# Mutating a nanobody against a Pseudomonas colicin immunity protein

The target was a colicin immunity domain-containing protein from *Pseudomonas aeruginosa*.

Target sequence, possibly one domain of the protein: MSKAMVDLAKQLVESKIGGSEFASKFFSQWRAERASGQLRGDDKNLGSCLSELFSLADSCVDGERVNQSDLTEVELRAEVKSTLARFKYI

Starting nanobody, numbered sequentially along the chain: QVQLQESGGGLVQAGGSLRLSCAASGRAFSRLIMGWFRQAPGKEREFVAAVTKHRAGTYYADSVKGRFTISRDNAKNTVFLQMNSLKPEDTAVYYCAGSSDPFLLEEPEEYDYWGKGTQVTVSS

Predicted starting complex, target first:
């Protein structure tokens, strides 16, 4: 697993990209690393952070909520910022 | 807090089809990433398929890609596995599984909730 997905999350927090672009690029990177066998790693702090970011990115919606777990872009940015701070990437 | 129950297993001829269902009880189903695993006698439990809540989509083991389709119906709290072009090597107990925060979707230890399994037997 690489820090590329953390770097994407930082761009979301800094408002350089929106929620939809963040989620799309996050999953493209995740798929690429899955296909190349790079998702495993020994960095437990990074692994735990990426697990939370995966769930947050998967929950982002562009329109009306369908499920209570759905996140708007504003909510997503706030949750991602909190996650990055807890895992000390910001 | 989530209970999972599989159904739809049975005996089928090679080349045939089966559809497995996994009913979930509990209010958290829409927050779970759902998967199917299988275990043949004397083998380790292996990943079959996963479906996420929304954007990340569906994922399959190479051995089943193009033959199996995972889907979910959040209104019915149910996940499905459509199995086509079945082969004798697909014979196994099939398990439904769920997790709120998986990252390695193919790893059984990433899943918190498990059904009791349903037997699928494919005869030649």
């Amino acid at each position: 697993m690489s820090k590329a997905m953390v770097d994407l999350a930082k761009q979301l927090v800094e408002s350089k990209i929106g929620g939809s672009e963040f989620a799309s690029k996050f999953f493209s990177q995740w798929r690429a690393e899955r296909a190349s066998g790079q998702l495993r790693g020994d960095d437990k702090n990074l692994g735990s952070c990426l697990s939370e970011l995966f769930s947050l990115a998967d929950s982002c919606v562009d329109g009306e909520r369908v499920n209570q777990s759905d996140l708007t872009e504003v909510e997503l940015r706030a949750e991602v910022k909190s996650t990055l701070a807890r895992f000390k990437y910001i | 807090q989530v209970q999972l129950q599989e159904s739809g297993g049975g005996l089928v001829q090679a080349g045939g089809s089966l559809r497995l269902s996994c009913a979930a009880s509990g209010r958290a189903f829409s927050r779970l990433i759902m998967g199917w695993f299988r275990q043949a006698p004397g083998k380790e439990r292996e990943f079959v398929a996963a479906v996420t809540k929304h954007r990340a989509g569906t994922y399959y083991a190479d051995s089943v890609k193009g033959r199996f389709t995972i889907s979910r119906d959040n209104a019915k709290n149910t996940v499905f596995l459509q199995m086509n072009s079945l082969k004798p090597e697909d014979t196994a107990v099939y398990y439904c599984a769920g997790s709120s925060d998986p990252f390695l979707l193919e790893e059984p230890e990433e899943y918190d909730y498990w059904g009791k399994g349903t037997q699928v037997t494919v005869s030649s």

Every structure and binding effect described here was predicted by computation, not measured.

## 1. S100A

S100A was predicted to be beneficial and became the parent. This CDR3 residue hydrogen-bonded to target S55 through its backbone, which alanine did equally well. The serine hydroxyl therefore seemed dispensable, although the contacts did not explain the gain.

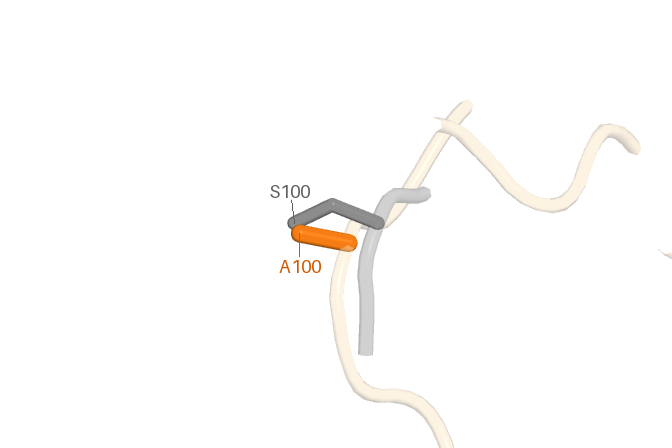
S100A, with no target residue near enough to draw; close-ups show old side chains in gray, new ones in orange and target residues in blue. These views use one predicted model apiece and draw its polar contacts as dashes; some don't hold up in repeat predictions, and the text doesn't count them.

## 2. K53R

The K53R candidate ranked lower than the parent and was set aside. In CDR2, lysine hydrogen-bonded to target S55, S59 and D58. Arginine kept those bonds and added a salt bridge to D58, so the contacts alone would have suggested an improvement. Its broader guanidinium group may have fitted this polar site less comfortably.

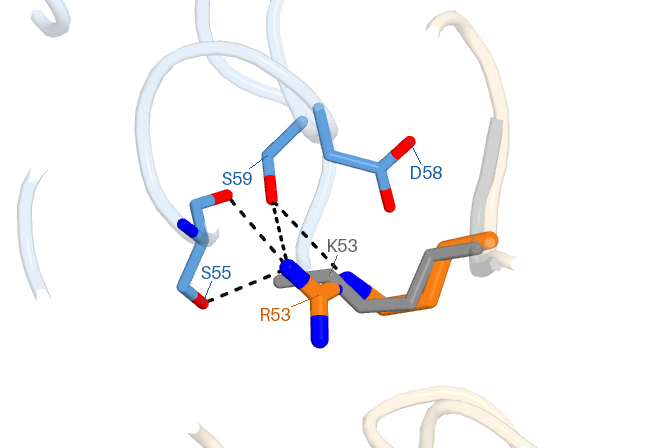
K53R beside target S55, D58 and S59.

## 3. T52K

T52K was predicted to be strongly deleterious. The CDR2 threonine had packed against target F54 and hydrogen-bonded to D58, whereas the lysine candidate could not be placed reliably on the target. A positive charge near D58 looks attractive, but this position probably had room only for a short side chain.

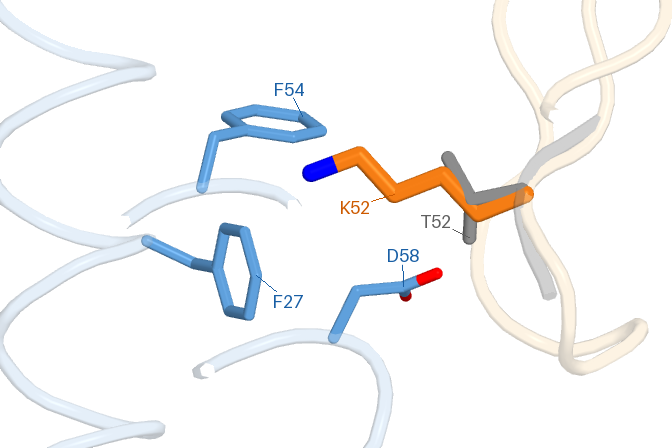
T52K overlaid on the parent's pose, with target F27, F54 and D58.

## 4. E107D

E107D was predicted to be neutral, and the parent stayed. The CDR3 glutamate both lay against target R40 and formed a salt bridge with it. The shorter aspartate gave up the packing but kept the bridge, suggesting that charge mattered more here than length.

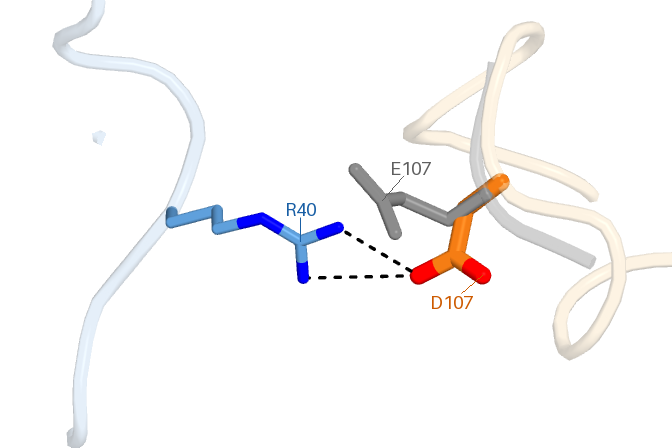
E107D next to target R40.

## 5. L104F

With L104F, the nanobody was predicted to bind much more weakly. Phenylalanine touched target L39 and R40, as the CDR3 leucine had. Elsewhere, binder R31 gained packing on target S69, but binder Y59 lost its hydrogen bond to target R31, and binder R55 and D101 lost packing. The larger ring may have nudged the loops out of position.

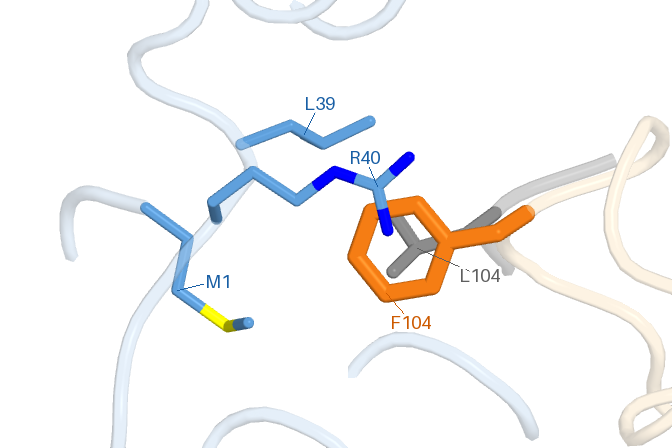
L104F among target M1, L39 and R40.

## 6. E106F

E106F ranked far below the parent. The CDR3 glutamate had formed a salt bridge with target R34, and with phenylalanine no dependable complex emerged. Aromatic rings can stack on arginine, but here that was apparently no substitute for an opposite charge.

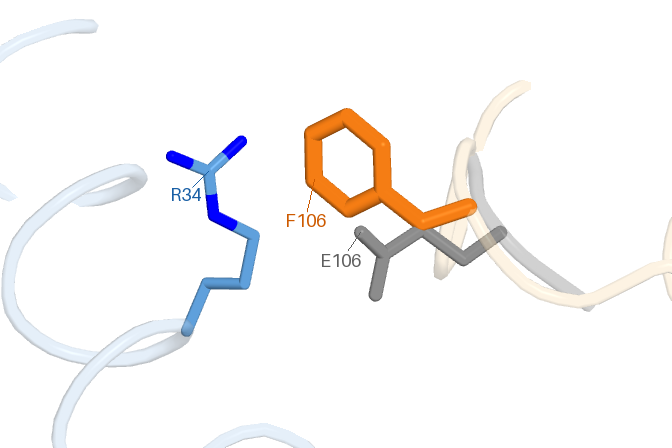
E106F and target R34.

## 7. R55P

R55P was predicted to weaken binding greatly. This CDR2 arginine had rested on target S20, A23, F27 and D58, hydrogen-bonded to D58 and the C60 backbone, and paired with D62. The proline candidate had no trustworthy binding mode. Proline lacks both arginine's reach and a backbone NH, so it probably disrupted side-chain and backbone contacts together.

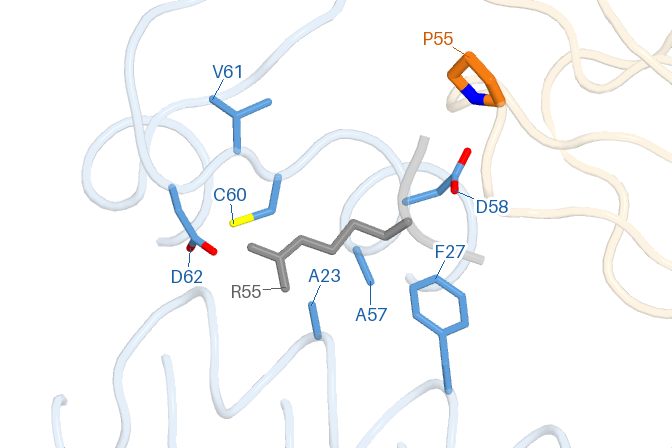
R55P superimposed on the parent's pose, near target A23, F27, D58, C60 and D62.

## 8. I33F

The I33F candidate ranked much lower. In CDR1, isoleucine had packed on target F54, and phenylalanine extended this to S55 and D58. Meanwhile, binder A56 lost its packing on target F54, and binder D101 its packing on S51. The ring probably won its extra contacts by crowding its neighbors.

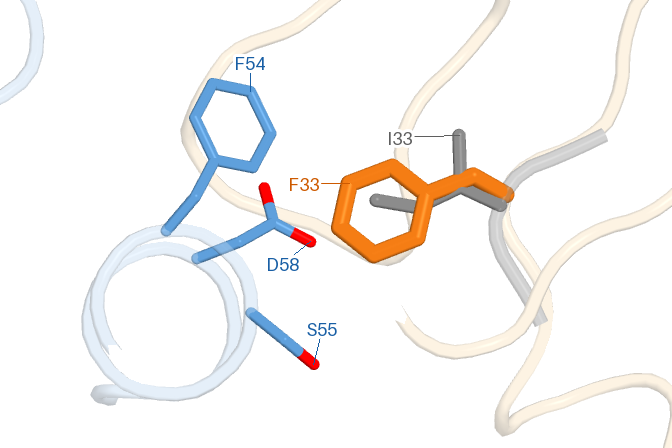
I33F against target F54, S55 and D58.

## 9. F103D

A strongly deleterious effect was predicted for F103D. The CDR3 phenylalanine had nestled in a largely hydrophobic pocket formed by target M1, M5, W30, L39, L50, S51 and F54, with its backbone hydrogen-bonded to W30. Aspartate left the complex uncertain. It would underfill that pocket and bury a charge, which suggests that the ring was an anchor.

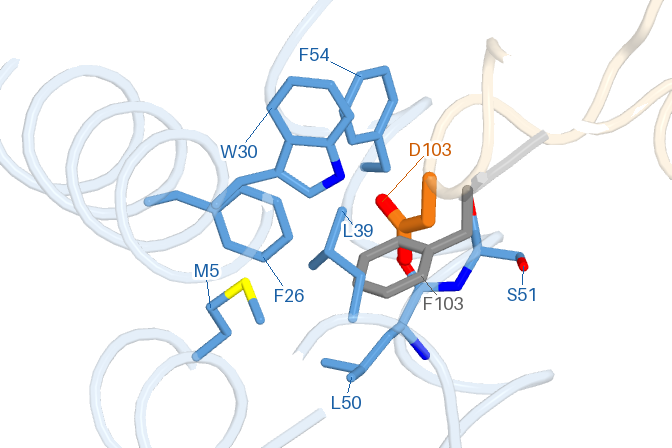
F103D laid over the parent's pose, surrounded by target M5, W30, L39, L50 and F54.

## 10. R55H + G57P + A100P

R55H + G57P + A100P ranked far lower, and no reliable complex was obtained. Histidine replaced the long CDR2 arginine, while prolines replaced a glycine that grazed target D58 and an alanine whose backbone bonded to S55. Lost reach or constrained backbones could have been responsible, but the effects could not be separated.

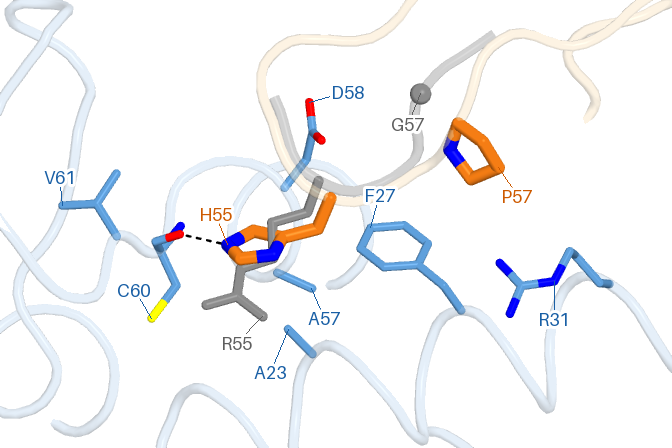
R55H and G57P near target A23, F27, R31, D58 and C60.

## 11. D101N

D101N was predicted to bind more weakly than the parent. The CDR3 aspartate had packed on target S51 and hydrogen-bonded to S55, whereas asparagine only brushed S51, E52 and S55 in this model. A carboxylate generally accepts hydrogen bonds more strongly than an amide, which may have favored aspartate.

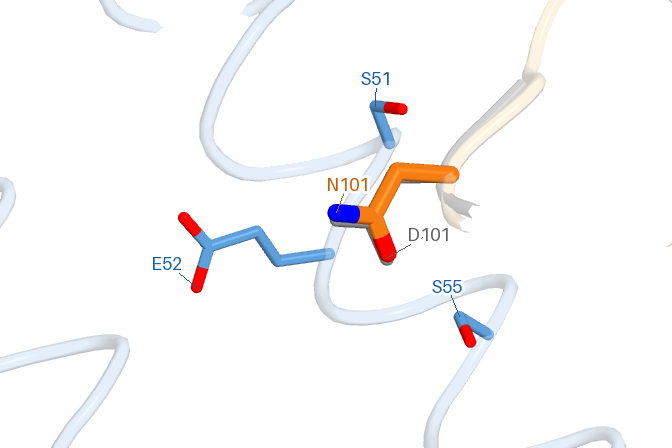
D101N alongside target S51, E52 and S55.

## 12. I33V + T58P + D101N

The combination I33V + T58P + D101N was predicted to be highly deleterious. Valine lost the packing on target F54, and binder position 58 made no lasting contact before or after. This time N101 did hydrogen-bond to target S55 and S51, so asparagine could reach the site, but binder K53 and A100 each lost a bond to S55. The drop exceeded that of D101N alone, implicating the valine, the proline or both.

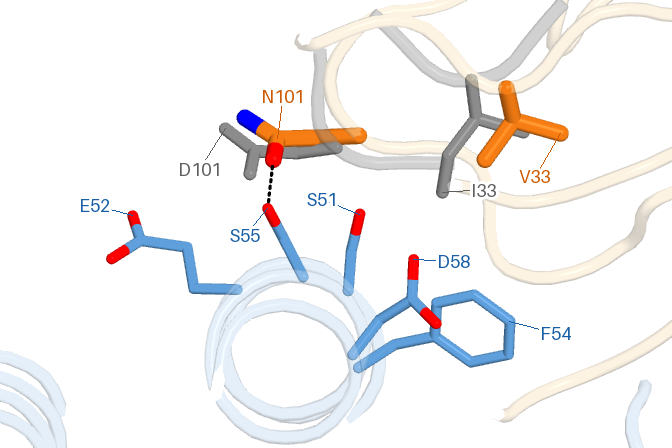
D101N and I33V with target S51, E52, F54, S55 and D58.

## 13. Y59F + P102R + L104P

Y59F + P102R + L104P ranked far behind the parent, with no credible placement on the target. The CDR2 tyrosine had packed on target W30 and hydrogen-bonded to target R31, and phenylalanine lacks its hydroxyl. The other mutations flanked binder F103, replacing a proline that skimmed target S51 and F54 and a leucine that lay on L39 and R40. Any of these might have contributed.

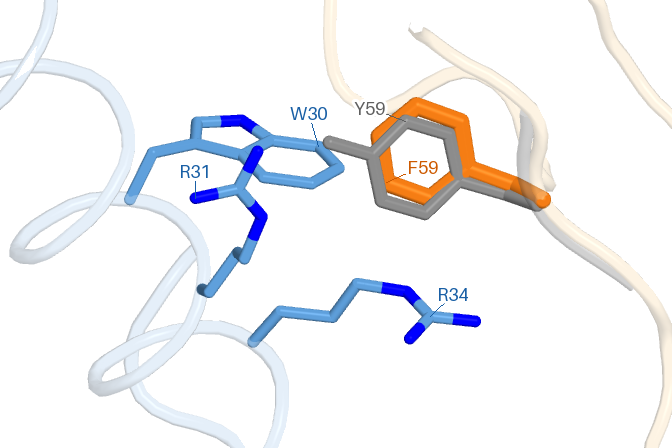
Y59F mapped onto the parent's pose, by target W30, R31 and R34.

## 14. K53H + D101M + F103V

Much weaker binding was predicted for K53H + D101M + F103V, whose bound arrangement was uncertain. The mutations replaced the lysine and aspartate that bonded to target S55 and shrank the side chain in the hydrophobic pocket. Valine is nonpolar but would probably leave a cavity, though its share of the loss was unknown.

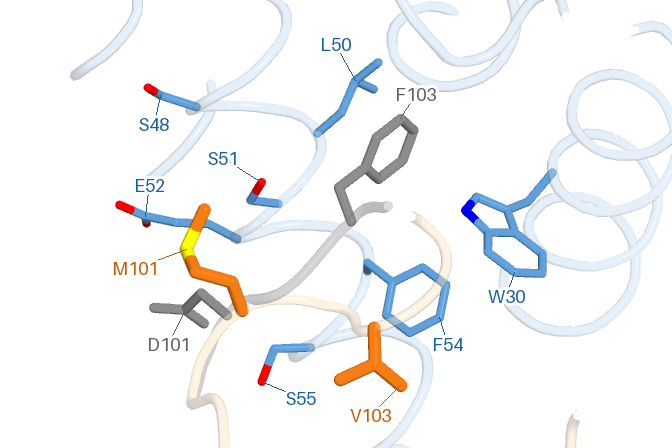
F103V and D101M placed on the parent's pose, with target W30, L50, S51, F54 and S55.

## 15. S30T + K53R + P102V

S30T + K53R + P102V ranked lower. Threonine preserved the CDR1 backbone bond to target S69, and valine, like proline, touched S51 and F54 only lightly. Arginine again added a salt bridge to target D58. Since K53R alone also ranked lower, it could have accounted for this result.

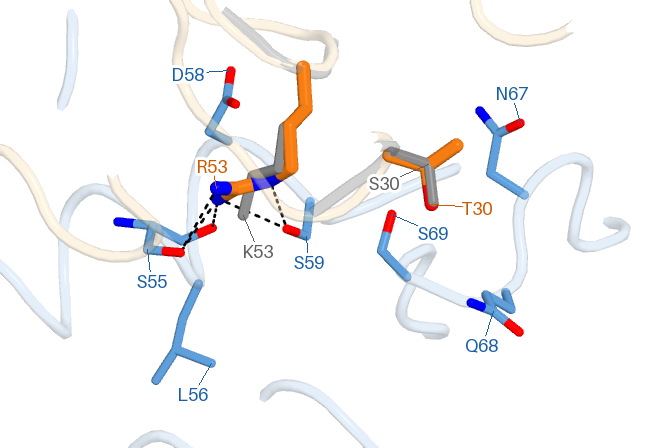
K53R and S30T near target S55, D58, S59, N67 and S69.

## 16. R31W + K53L + Y59R

R31W + K53L + Y59R was predicted to be severely deleterious and yielded no convincing complex. Binder R31 had made only glancing contact with target S69. Leucine could not reproduce lysine's side-chain hydrogen bonds, and arginine at position 59 would bring a positive charge close to target R31 and R34. Both were plausible causes, but neither was tested alone.

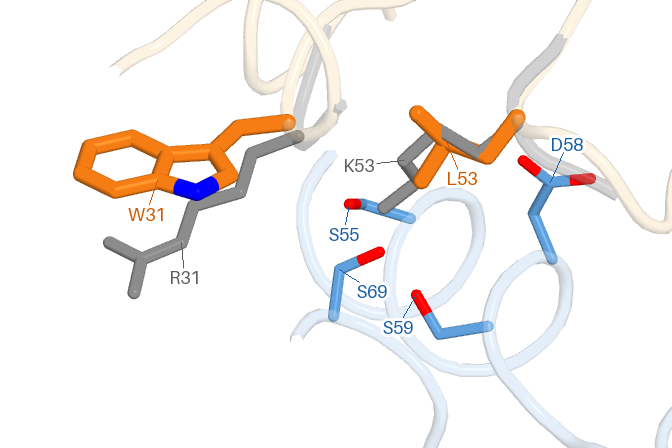
K53L and R31W overlaid on the parent's pose, with target S55, D58, S59 and S69.

## 17. H54I + A56G + A100R

H54I + A56G + A100R was predicted to bind much more tightly and became the parent. In CDR2, histidine had packed on target V61, whereas isoleucine lay against D58 and S59. Glycine gave up alanine's packing on target F27 and F54. Both positions kept their backbone bonds to D58, and binder R100 kept the one to S55 without adding a steady side-chain contact.

Elsewhere, binder S30 and R31 gained packing on target N67 and S69, while binder R55 lost its salt bridge to D62 and one backbone bond to D58. Isoleucine's fit and glycine's flexibility may have let CDR2 settle better, but no single mutation could be credited.

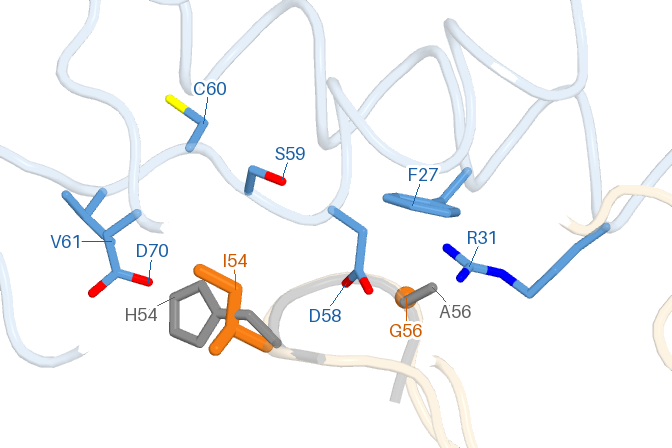
H54I and A56G among target F27, R31, D58, S59 and V61.

## 18. I54P

I54P ranked far below the new parent and was not kept. Isoleucine had packed on target D58 and S59, but the proline candidate could not be positioned with confidence. Histidine and isoleucine had both bonded to D58 through their backbone, so proline's missing NH and rigid ring were likely causes.

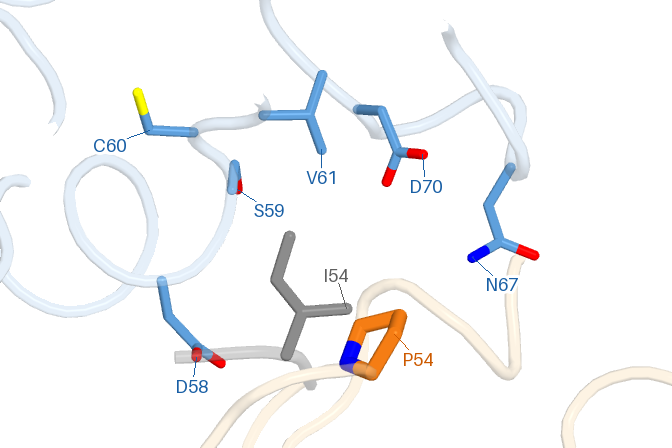
I54P superimposed on the parent's pose, near target D58, S59, C60 and V61.

## The final design and what the target favored

Candidate 17 was the best overall. It differed from the start by H54I + A56G + S100R, ranked far higher, and had a confidently predicted interface.

Final sequence: QVQLQESGGGLVQAGGSLRLSCAASGRAFSRLIMGWFRQAPGKEREFVAAVTKIRGGTYYADSVKGRFTISRDNAKNTVFLQMNSLKPEDTAVYYCAGSRDPFLLEEPEEYDYWGKGTQVTVSS

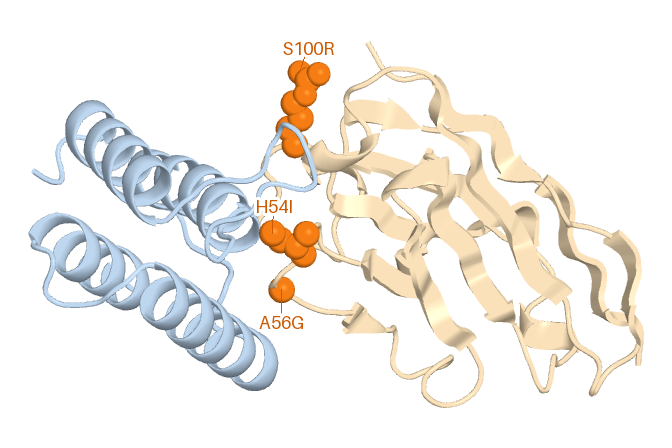
The final complex, with the target in pale blue, the binder in pale orange and the side chains changed from the start as orange spheres.

The predictions favored a large hydrophobic anchor, binder F103, in the pocket around target W30 and F54, supported by binder L104, L105 and Y59. They also favored a CDR2 backbone free to hydrogen-bond to target D58, with a short polar T52, lysine at 53 and arginine at 55. Isoleucine at 54, glycine at 56 and arginine at 100 were favored as a set.

Acidic side chains suited binder positions 101, 106 and 107, facing target S55, R34 and R40 respectively, and either acid served at 107. The predictions disfavored phenylalanine at binder 33, 104 or 106, lysine at 52, a buried charge at 103, and proline at 54 or 55. Added contacts did not reliably raise the ranking, so the fit of the loops as a whole appeared to matter more.